User: How can an antibody grip a surface that mixes acidic side chains, arginines, exposed backbone and hydrophobic patches? My target is a bacterial 2Fe-2S ferredoxin-type domain-containing protein.

Target: MTMVTFISADGENRLEVDAPAGAVLLEVAQAAGQPLEGTCEGQMACSTCHVIVDAADFDRLPRASEDEEDMLDLAAAATRTSRLACQIILSEQLDALTVRIPGEFNNMQGM

Starting Fv: VH: EVQLQESGPSLVKPSQTLSLTCSVTGDSVSNHEWSWIRKFPGNKLEYMGYIDSFLDTNYHPSLKSRISITRDTSKNQYYLQLNSVTTEDTATYYCARVYSIYWGQGTSVTVSS VL: DIVLTQSPATLSVTPGDSVSLSCRASQSVAYSLHWYQQKSHESPRLLIKYVDMRLSGIPSRFSGSGSGTDFTLSINSVETEDFGMYFCQQDFQNQSTFGGGTKLEIK

Here is the predicted structure of the unmutated complex.
């Protein structure tokens, strides 16, 4: 199980959920009411599933693919620890993961 | 196309504050991360810090007590302020968008009495 | 503080030679290792991010490899425009440092 923490863009709201190994972070976020839209495999949305990974956690994730990095170069509010939530699959070894949801949108409905 | 240009004084006296401006065109300073890097005599580079799209800053530990990076989205500029300079702060200062090819041309700053 | 040690300090070659530039970190930086080129009188430019990801427009003769603490920039068949300074940079956990650089010069 991974304890996933979602932080709003302004840092004011936090939501913690438990998710099993093999879960896709985008699906975990959507089930938790976070304002992320995903893409299907083989097509990446511009930046609708963009998250900012906590620096302590970033290097524990598998490195992003070149396609993901290219899409992140186009994303608004991208940082050095930005990832696409559709590309993050929770491993058994990952005990916790903290991400911030960028941009002007935060989860006003589920927070 | 994204372009960055540094501006500010070329000569600053010891103990004064160095203030530099980076003017950005072709992109918004509210997007991405924007950094300051300096190159000392002898070709040594130092990553001074950056400001992100949430106004959070990250500074080199040796500079943390005297550095400030800020931005002004209405002017599409971001700024370096380095307090209490010494001759060891003599360098060429660059502004740069993080993880990109977009760098300013650099501005040479000498700290001398 | 993570120290990056680049070697050699200077590398003198003839155009057409293939070369390897070394960057060693004082502790693991995982994949957070990037390579820059700075030609005389120009600003630095990012060549390769995350060990081996060439940026758009960077010639395929540039390649990167390594992991953890030992990293290499390779230039296959050096061209005259390749002479200049090369720096590695790490930003593991948001603490960025540069190596001391390698000067690639014409023999």
């Amino acid at each position: 199980m991974t304890m996933v923490t979602f932080i709003s863009a302004d840092g004011e709201n936090r939501l913690e959920v438990d998710a099993p190994a093999g879960a896709v972070l985008l699906e975990v976020a959507q089930a938790a009411g976070q304002p992320l839209e995903g893409t299907c495999e083989g097509q990446m949305a511009c930046s609708t599933c963009h998250v900012i990974v906590d620096a302590a956690d970033f290097d524990r994730l598998p490195r992003a693919s070149e396609d993901e990095e290219d899409m992140l170069d186009l994303a608004a509010a991208a940082t050095r620890t930005s990832r696409l939530a559709c590309q993050i699959i929770l491993s058994e070894q990952l005990d916790a993961l903290t991400v911030r949801i960028p941009g002007e949108f935060n989860n006003m409905q589920g927070m | 196309e994204v372009q960055l240009q540094e501006s500010g004084p070329s000569l600053v006296k010891p103990s004064q504050t160095l203030s530099l401006t980076c003017s950005v065109t072709g992109d918004s300073v509210s997007n991405h991360e924007w950094s300051w890097i300096r190159k000392f005599p002898g070709n040594k580079l130092e990553y001074m810090g950056y400001i992100d799209s949430f106004l959070d800053t990250n500074y080199h530990p040796s500079l943390k007590s005297r550095i400030s990076i800020t931005r002004d989205t209405s002017k599409n500029q971001y700024y370096l302020q380095l307090n209490s300079v010494t001759t060891e702060d003599t360098a060429t200062y660059y502004c740069a968008r993080v993880y990109s090819i977009y760098w300013g041309q650099g501005t040479s700053v000498t700290v001398s009495s | 503080d993570i120290v990056l040690t680049q070697s050699p300090a200077t590398l003198s070659v003839t155009p057409g030679d293939s070369v390897s530039l070394s960057c060693r970190a004082s502790q693991s930086v995982a994949y957070s290792l990037h390579w820059y080129q700075q030609k005389s009188h120009e600003s630095p430019r990012l060549l390769i991010k995350y060990v081996d990801m060439r940026l758009s427009g960077i010639p395929s003769r540039f390649s990167g490899s390594g992991s953890g603490t030992d990293f290499t920039l390779s230039i296959n068949s050096v061209e005259t425009e390749d002479f200049g300074m090369y720096f590695c940079q790490q930003d593991f956990q948001n603490q960025s440092t540069f190596g001391g650089g390698t000067k690639l010069e014409i023999k």

Model: Burying polar groups costs them their water, so they need partners, while hydrophobic patches need a close fit. Initially, VH meets target D73, A77, R80 and a patch around R100, while VL meets D59, R63, E69 and R80. Numbering is sequential along each chain, and residues without VH or VL belong to the target. All structures and outcomes here are computed, not measured.

User: VL S32 hydrogen-bonds to D59. Does VL S32Y tend to improve or spoil binding?

Model: It is predicted to spoil it badly. The mutant has no reliable docked arrangement, so its contacts are unknown; tyrosine may simply be too bulky here.

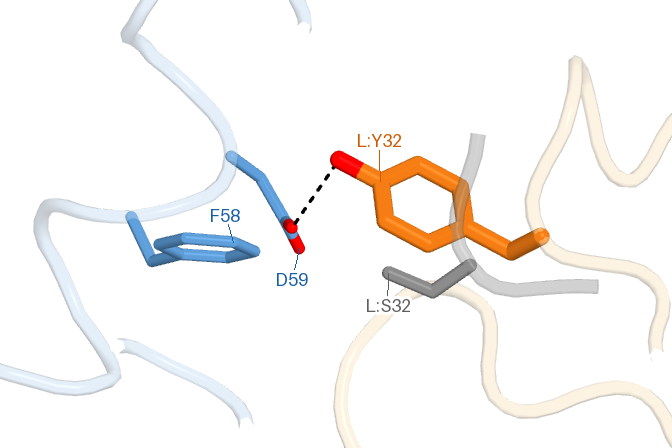
VL S32Y near target F58 and D59, with the old side chain gray, the new orange and target residues blue. In every panel, a dashed line is a polar contact in that particular model; only those that persist from model to model count as bonds in the text.

User: VH H32 hydrogen-bonds to D73's backbone, while VH I101 has no consistent contact. Would VH H32R with VH I101S raise or lower binding?

Model: Raise it, by prediction, making this the baseline. Arginine keeps that bond, serine makes no stable contact, and VL N94 gains packing against A55. Arginine's reach and hydrogen-bond donors may suit exposed backbone, but neither change is isolated.

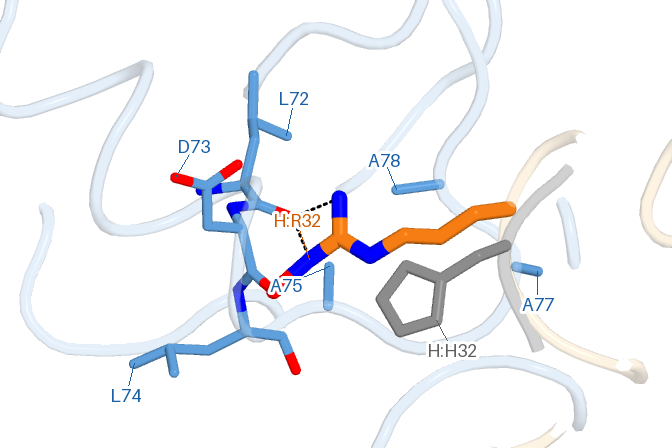
VH H32R beside target L72 to A75, A77 and A78.

User: VH Y50 now has no lasting contact. Any binding penalty from VH Y50R?

Model: None predicted, and no bonus, so the baseline stays. Arginine sits near the likewise positive R80, while VH N31 and VH R32 gain backbone bonds to A77 and A75. These effects may cancel.

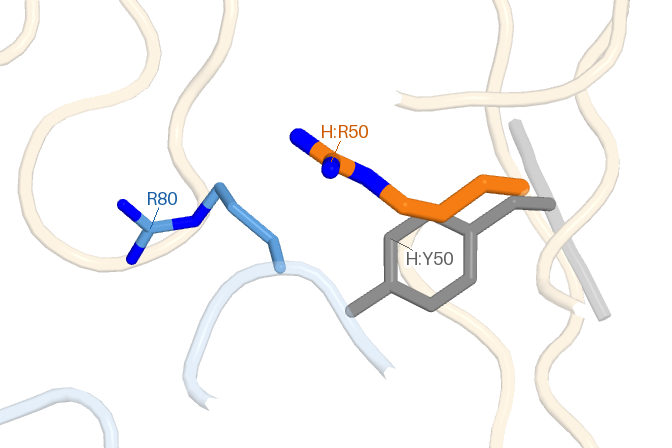
VH Y50R beside target R80.

User: VH N31 only grazes A76 and A77. Is VH N31L worth synthesizing for tighter binding?

Model: Probably not; predicted binding looks unchanged, and the baseline stands. Leucine packs against F105 and bonds backbone to backbone with A77, and VH R32 bonds to A75. Losing VH Y99's packing against R80 may offset that.

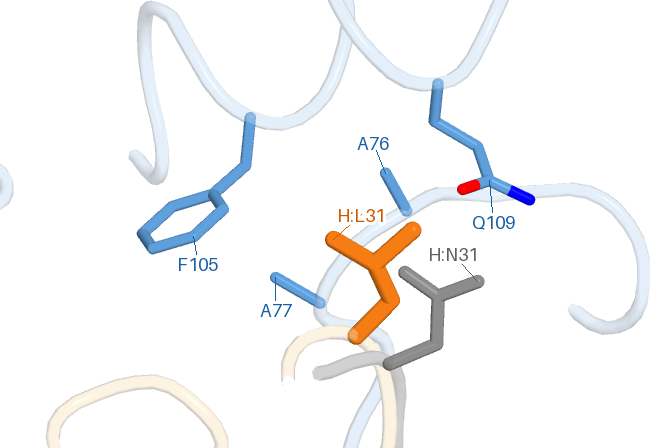
VH N31L with target A76, A77, F105 and Q109.

User: VL V51 just brushes R63. Does VL V51I compromise recognition?

Model: No, predicted recognition improves, and this becomes the baseline. Isoleucine itself has no persistent contact, but VH Y99 gains packing and a hydrogen bond with E69, and VL Y31 meets P62. The benefit is presumably indirect, perhaps through loop positioning.

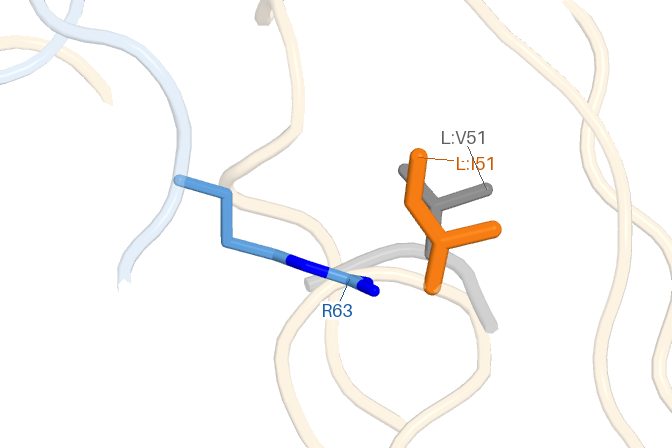
VL V51I near target R63.

User: VH E33 rests against T79 and hydrogen-bonds to R80's backbone. I need at least the baseline's binding. Does VH E33P clear that bar?

Model: No, it falls short in the prediction. Proline packs against A78 and T79 but loses the hydrogen bond, a likely cost that new backbone bonds from VH N31 and VH R32 don't repay.

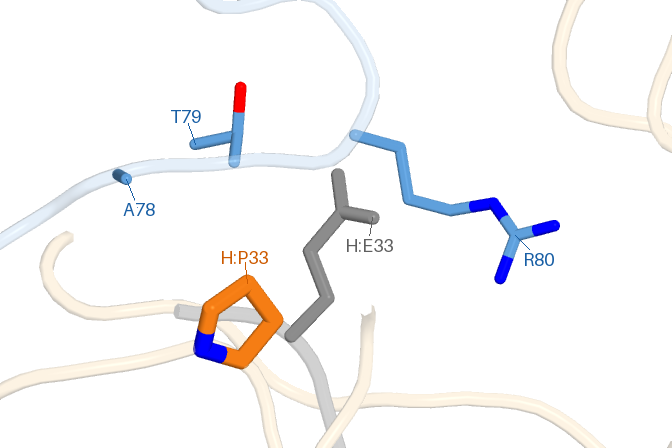
VH E33P against target A78, T79 and R80.

User: VL S32 bonds to D59, VL Y50 contacts R63 and E69, and VL N94 touches A55 and bonds to R80. Do VL S32D, VL Y50F and VL N94D together improve or spoil binding?

Model: Neither, the model suggests, so none is kept. VL D32 faces the like-charged D59, VL D94 forms a salt bridge with R80, and VL F50 retains tyrosine's contacts while adding F58. VH Y99 lets go of E69. Gains and losses may balance.

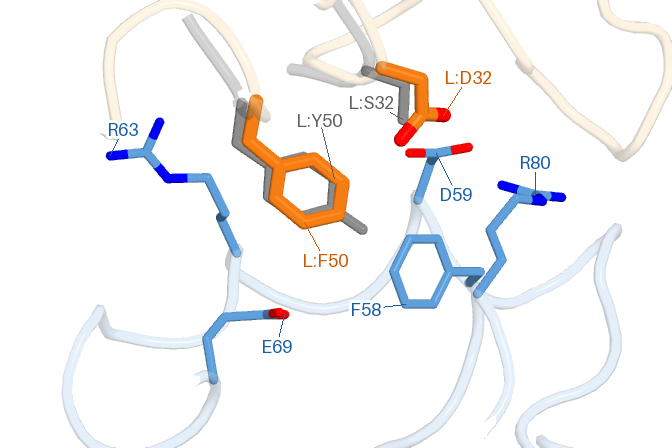
VL Y50F and VL S32D with target F58, D59, R63, E69 and R80.

User: VH F54 lies against I52, R100 and P102. Would VH F54E raise or lower binding?

Model: Lower it, according to the prediction. Glutamate forms a salt bridge with R100, but VH D56 loses its own, and the I52 and P102 contacts vanish. This patch apparently prefers a broad nonpolar face to another charge.

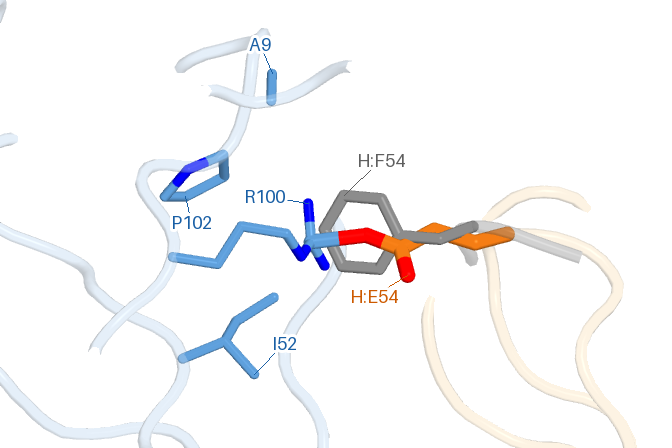
VH F54E near target A9, I52, R100 and P102.

User: VH S30 has no regular contact, VH N31 touches A76, and VH D56 pairs with R100. Any penalty from combining VH S30R, VH N31L and VH D56Q?

Model: None; it's a predicted bonus, and all three enter the baseline. VH R30, VH L31 and VH S53 gather on F105, and the leucine also reaches M108 and bonds to A77's backbone. VH R32 shifts from D73 to A75. Covering hydrophobic surface plausibly outweighs losing the R100 salt bridge and VH Y99's hold on E69. Leucine alone was neutral earlier, so the credit is shared.

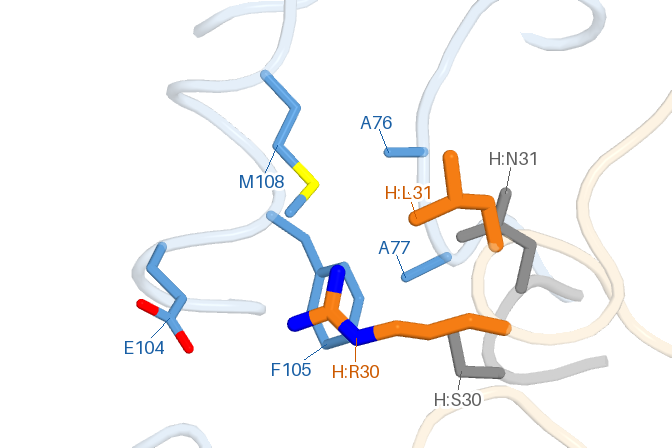
VH N31L and VH S30R with target A76, A77, E104, F105 and M108.

User: VH F54 now also covers A77 and F105, and VH Y99 leans on R80. Is VH F54N with VH Y99T worth making?

Model: No, it is expected to bind far worse. Asparagine scarcely reaches R100, threonine holds nothing consistently, and VH positions 30, 31 and 53 lose F105. Removing two rings probably strips away too much packing, though their shares are unknown.

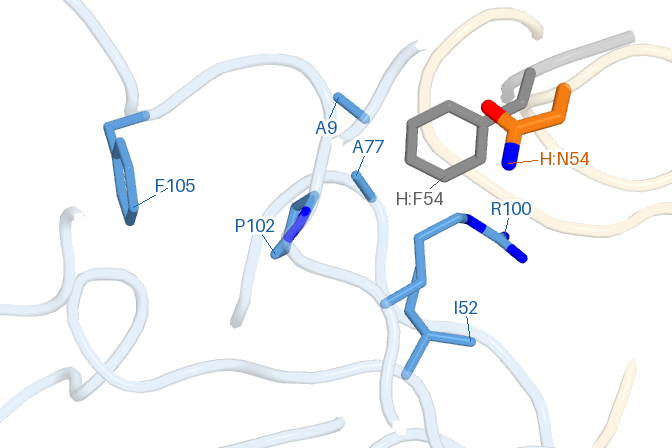
VH F54N near target A9, I52, A77, R100, P102 and F105.

User: VH R30 touches F105, VL Y31 bonds to the F58 and L61 backbone and packs against P62 and R63, and VL Q93 skims A55, A56 and D59. Do VH R30F, VL Y31Q and VL Q93M together compromise recognition?

Model: Yes, severely, in the model. Phenylalanine covers F105 and M108, and methionine contacts A56 and D59, but glutamine keeps only R63. Losing tyrosine's bonds is a plausible cause, though not isolated.

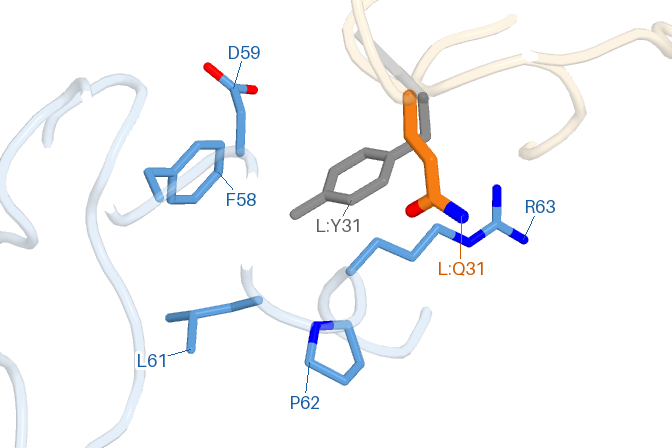
VL Y31Q beside target F58, D59, L61, P62 and R63.

User: VH R32 hydrogen-bonds to A75's backbone. Does VH R32Y at least match the baseline?

Model: No, it is predicted to fall far short. Tyrosine bonds to A77 instead and packs against A77 and A78. VH L31 and VH E33 lose their backbone bonds, and VH R30 leaves F105, suggesting that arginine keeps this whole loop seated.

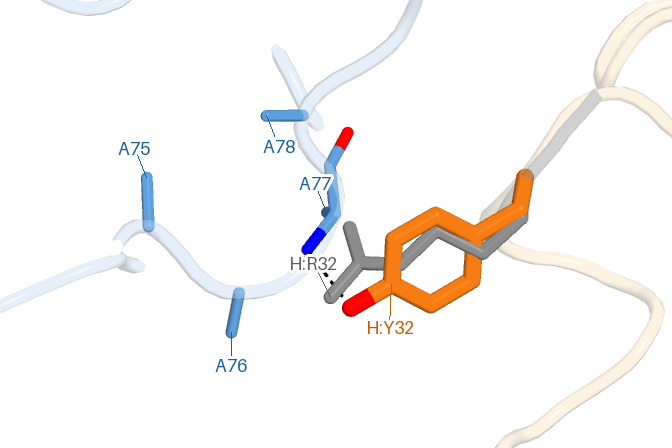
VH R32Y with target A75 to A78, the old binder overlaid on the new pose.

User: Starting again from VH R32 on A75 and VH F54 in its patch, does VH R32V with VH F54I improve or spoil binding?

Model: It spoils predicted binding greatly. Valine merely touches A77, and isoleucine keeps only R100. VL K49 gains a salt bridge with D73, but VH L31 and VL Y31 each lose a backbone bond. Hydrophobicity alone seems insufficient, though either change could dominate.

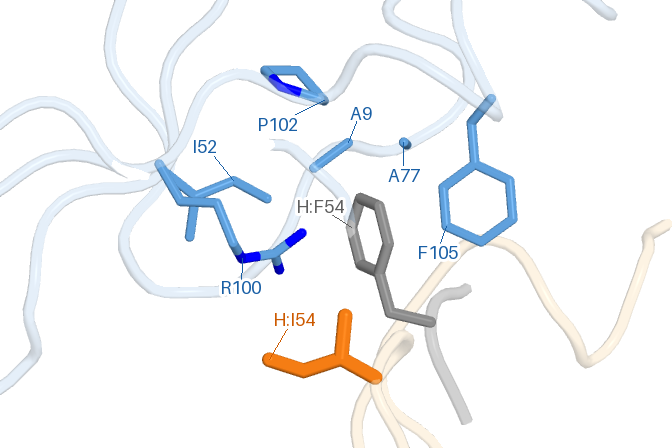
VH F54I near target A9, I52, A77, R100, P102 and F105.

User: VH L31 contacts A77, F105 and M108, and VL D91 forms a salt bridge with R80. Would VH L31N with VL D91E raise or lower binding?

Model: Lower it, the prediction says. Glutamate keeps the bridge and asparagine the A77 bond, but this position no longer covers F105 and M108, and VL Y50 loses F58. Lost packing may explain it, though the longer acid could contribute.

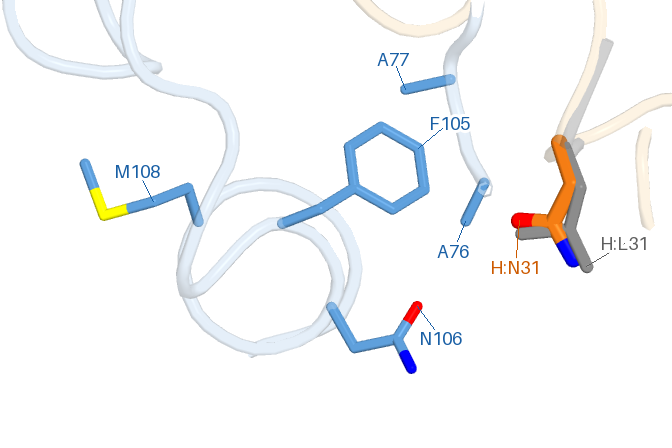
VH L31N with target A76, A77, F105, N106 and M108.

User: VL A30 hardly touches D59, and VH R32 holds A75. Any penalty from VH R32M with VL A30N?

Model: Yes, a large predicted penalty. Asparagine stays marginal, while methionine rests on A77 without arginine's hydrogen bond. The neighboring VH contacts lost with VH R32Y disappear again, pointing toward position 32.

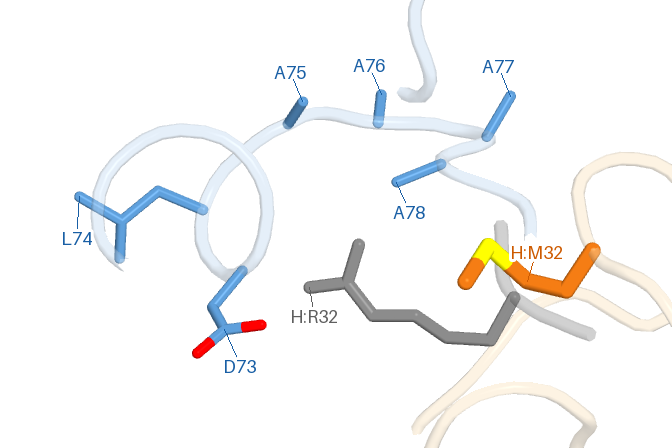
VH R32M beside target D73 to A78.

User: VH L31 and VH R32 bond to A77 and A75, with leucine covering F105 and M108. Is VH L31N with VH R32Y worth synthesizing?

Model: No, its computed binding is much weaker. Asparagine touches A77 and tyrosine A78, but both bonds go, as does VH S53's contact with F105. Restoring the original asparagine apparently cannot rescue the tyrosine.

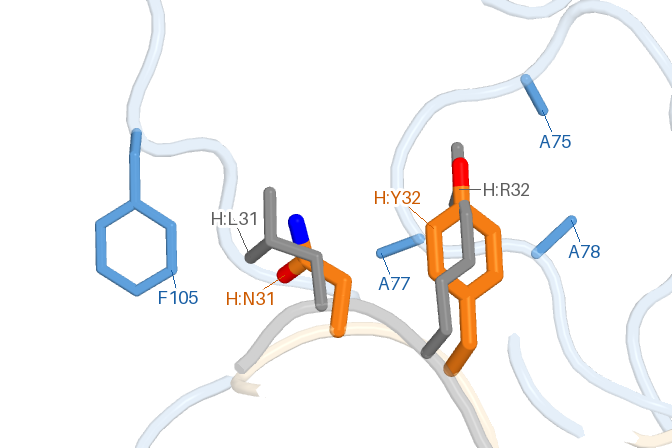
VH L31N and VH R32Y with target A75, A77, A78 and F105, the old binder overlaid on the new pose.

User: VH R30 meets F105, VH Y99 meets R80, and VL I51 grazes R63. Do VH R30M, VH Y99E and VL I51Q together compromise recognition?

Model: Yes, predicted recognition suffers. Methionine contacts M111 instead of F105, glutamate only skims R80 despite its opposite charge, and glutamine remains peripheral. Lost packing may be responsible, but no single change can be blamed.

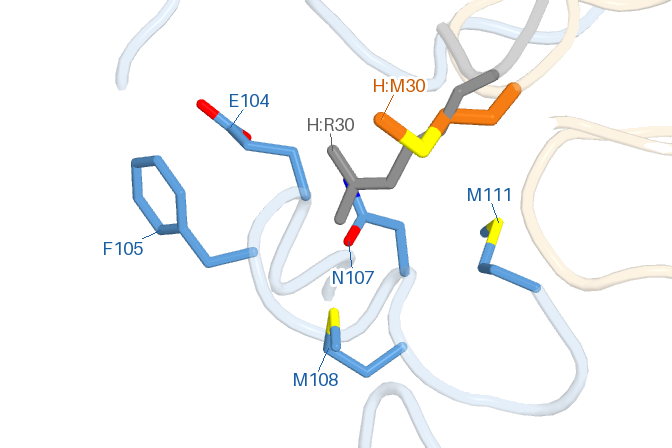
VH R30M near target E104, F105, N107, M108 and M111.

User: Which design comes out best, and what does this target want?

Model: The best carries VH S30R, N31L, H32R, D56Q and I101S, plus VL V51I. It is predicted to bind far better than the start, with a confidently modelled interface.

Final Fv: VH: EVQLQESGPSLVKPSQTLSLTCSVTGDSVRLREWSWIRKFPGNKLEYMGYIDSFLQTNYHPSLKSRISITRDTSKNQYYLQLNSVTTEDTATYYCARVYSSYWGQGTSVTVSS VL: DIVLTQSPATLSVTPGDSVSLSCRASQSVAYSLHWYQQKSHESPRLLIKYIDMRLSGIPSRFSGSGSGTDFTLSINSVETEDFGMYFCQQDFQNQSTFGGGTKLEIK

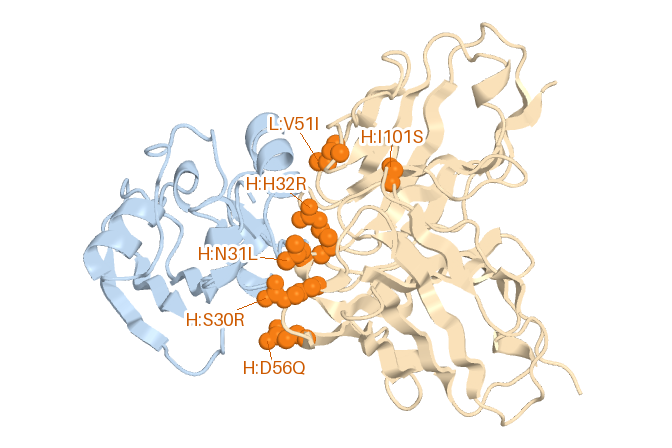
The final complex, target pale blue and binder pale orange, with side chains differing from the start as orange spheres.

The predictions favor VH R32 and VH E33 hydrogen-bonding to the backbone at A75 and R80, VH F54's ring spanning I52, R100 and P102, and VH R30 and VH L31 jointly covering F105 and M108. R80 is met by acidic VL D91 and aromatic VH Y99. Elsewhere, the favored design has a small residue at VL 32 facing D59, rings at VL 31 and 50 around R63, salt bridges from VL K49 to E69 and VL D52 to R63, and isoleucine at VL 51 in apparent support.

They argue against tyrosine at VL 32, proline at VH 33, tyrosine or nonpolar replacements for VH R32, and giving up the VH F54 ring, even for a salt bridge. The cases for keeping VL Y31 and VH Y99 are less certain, resting on combined changes.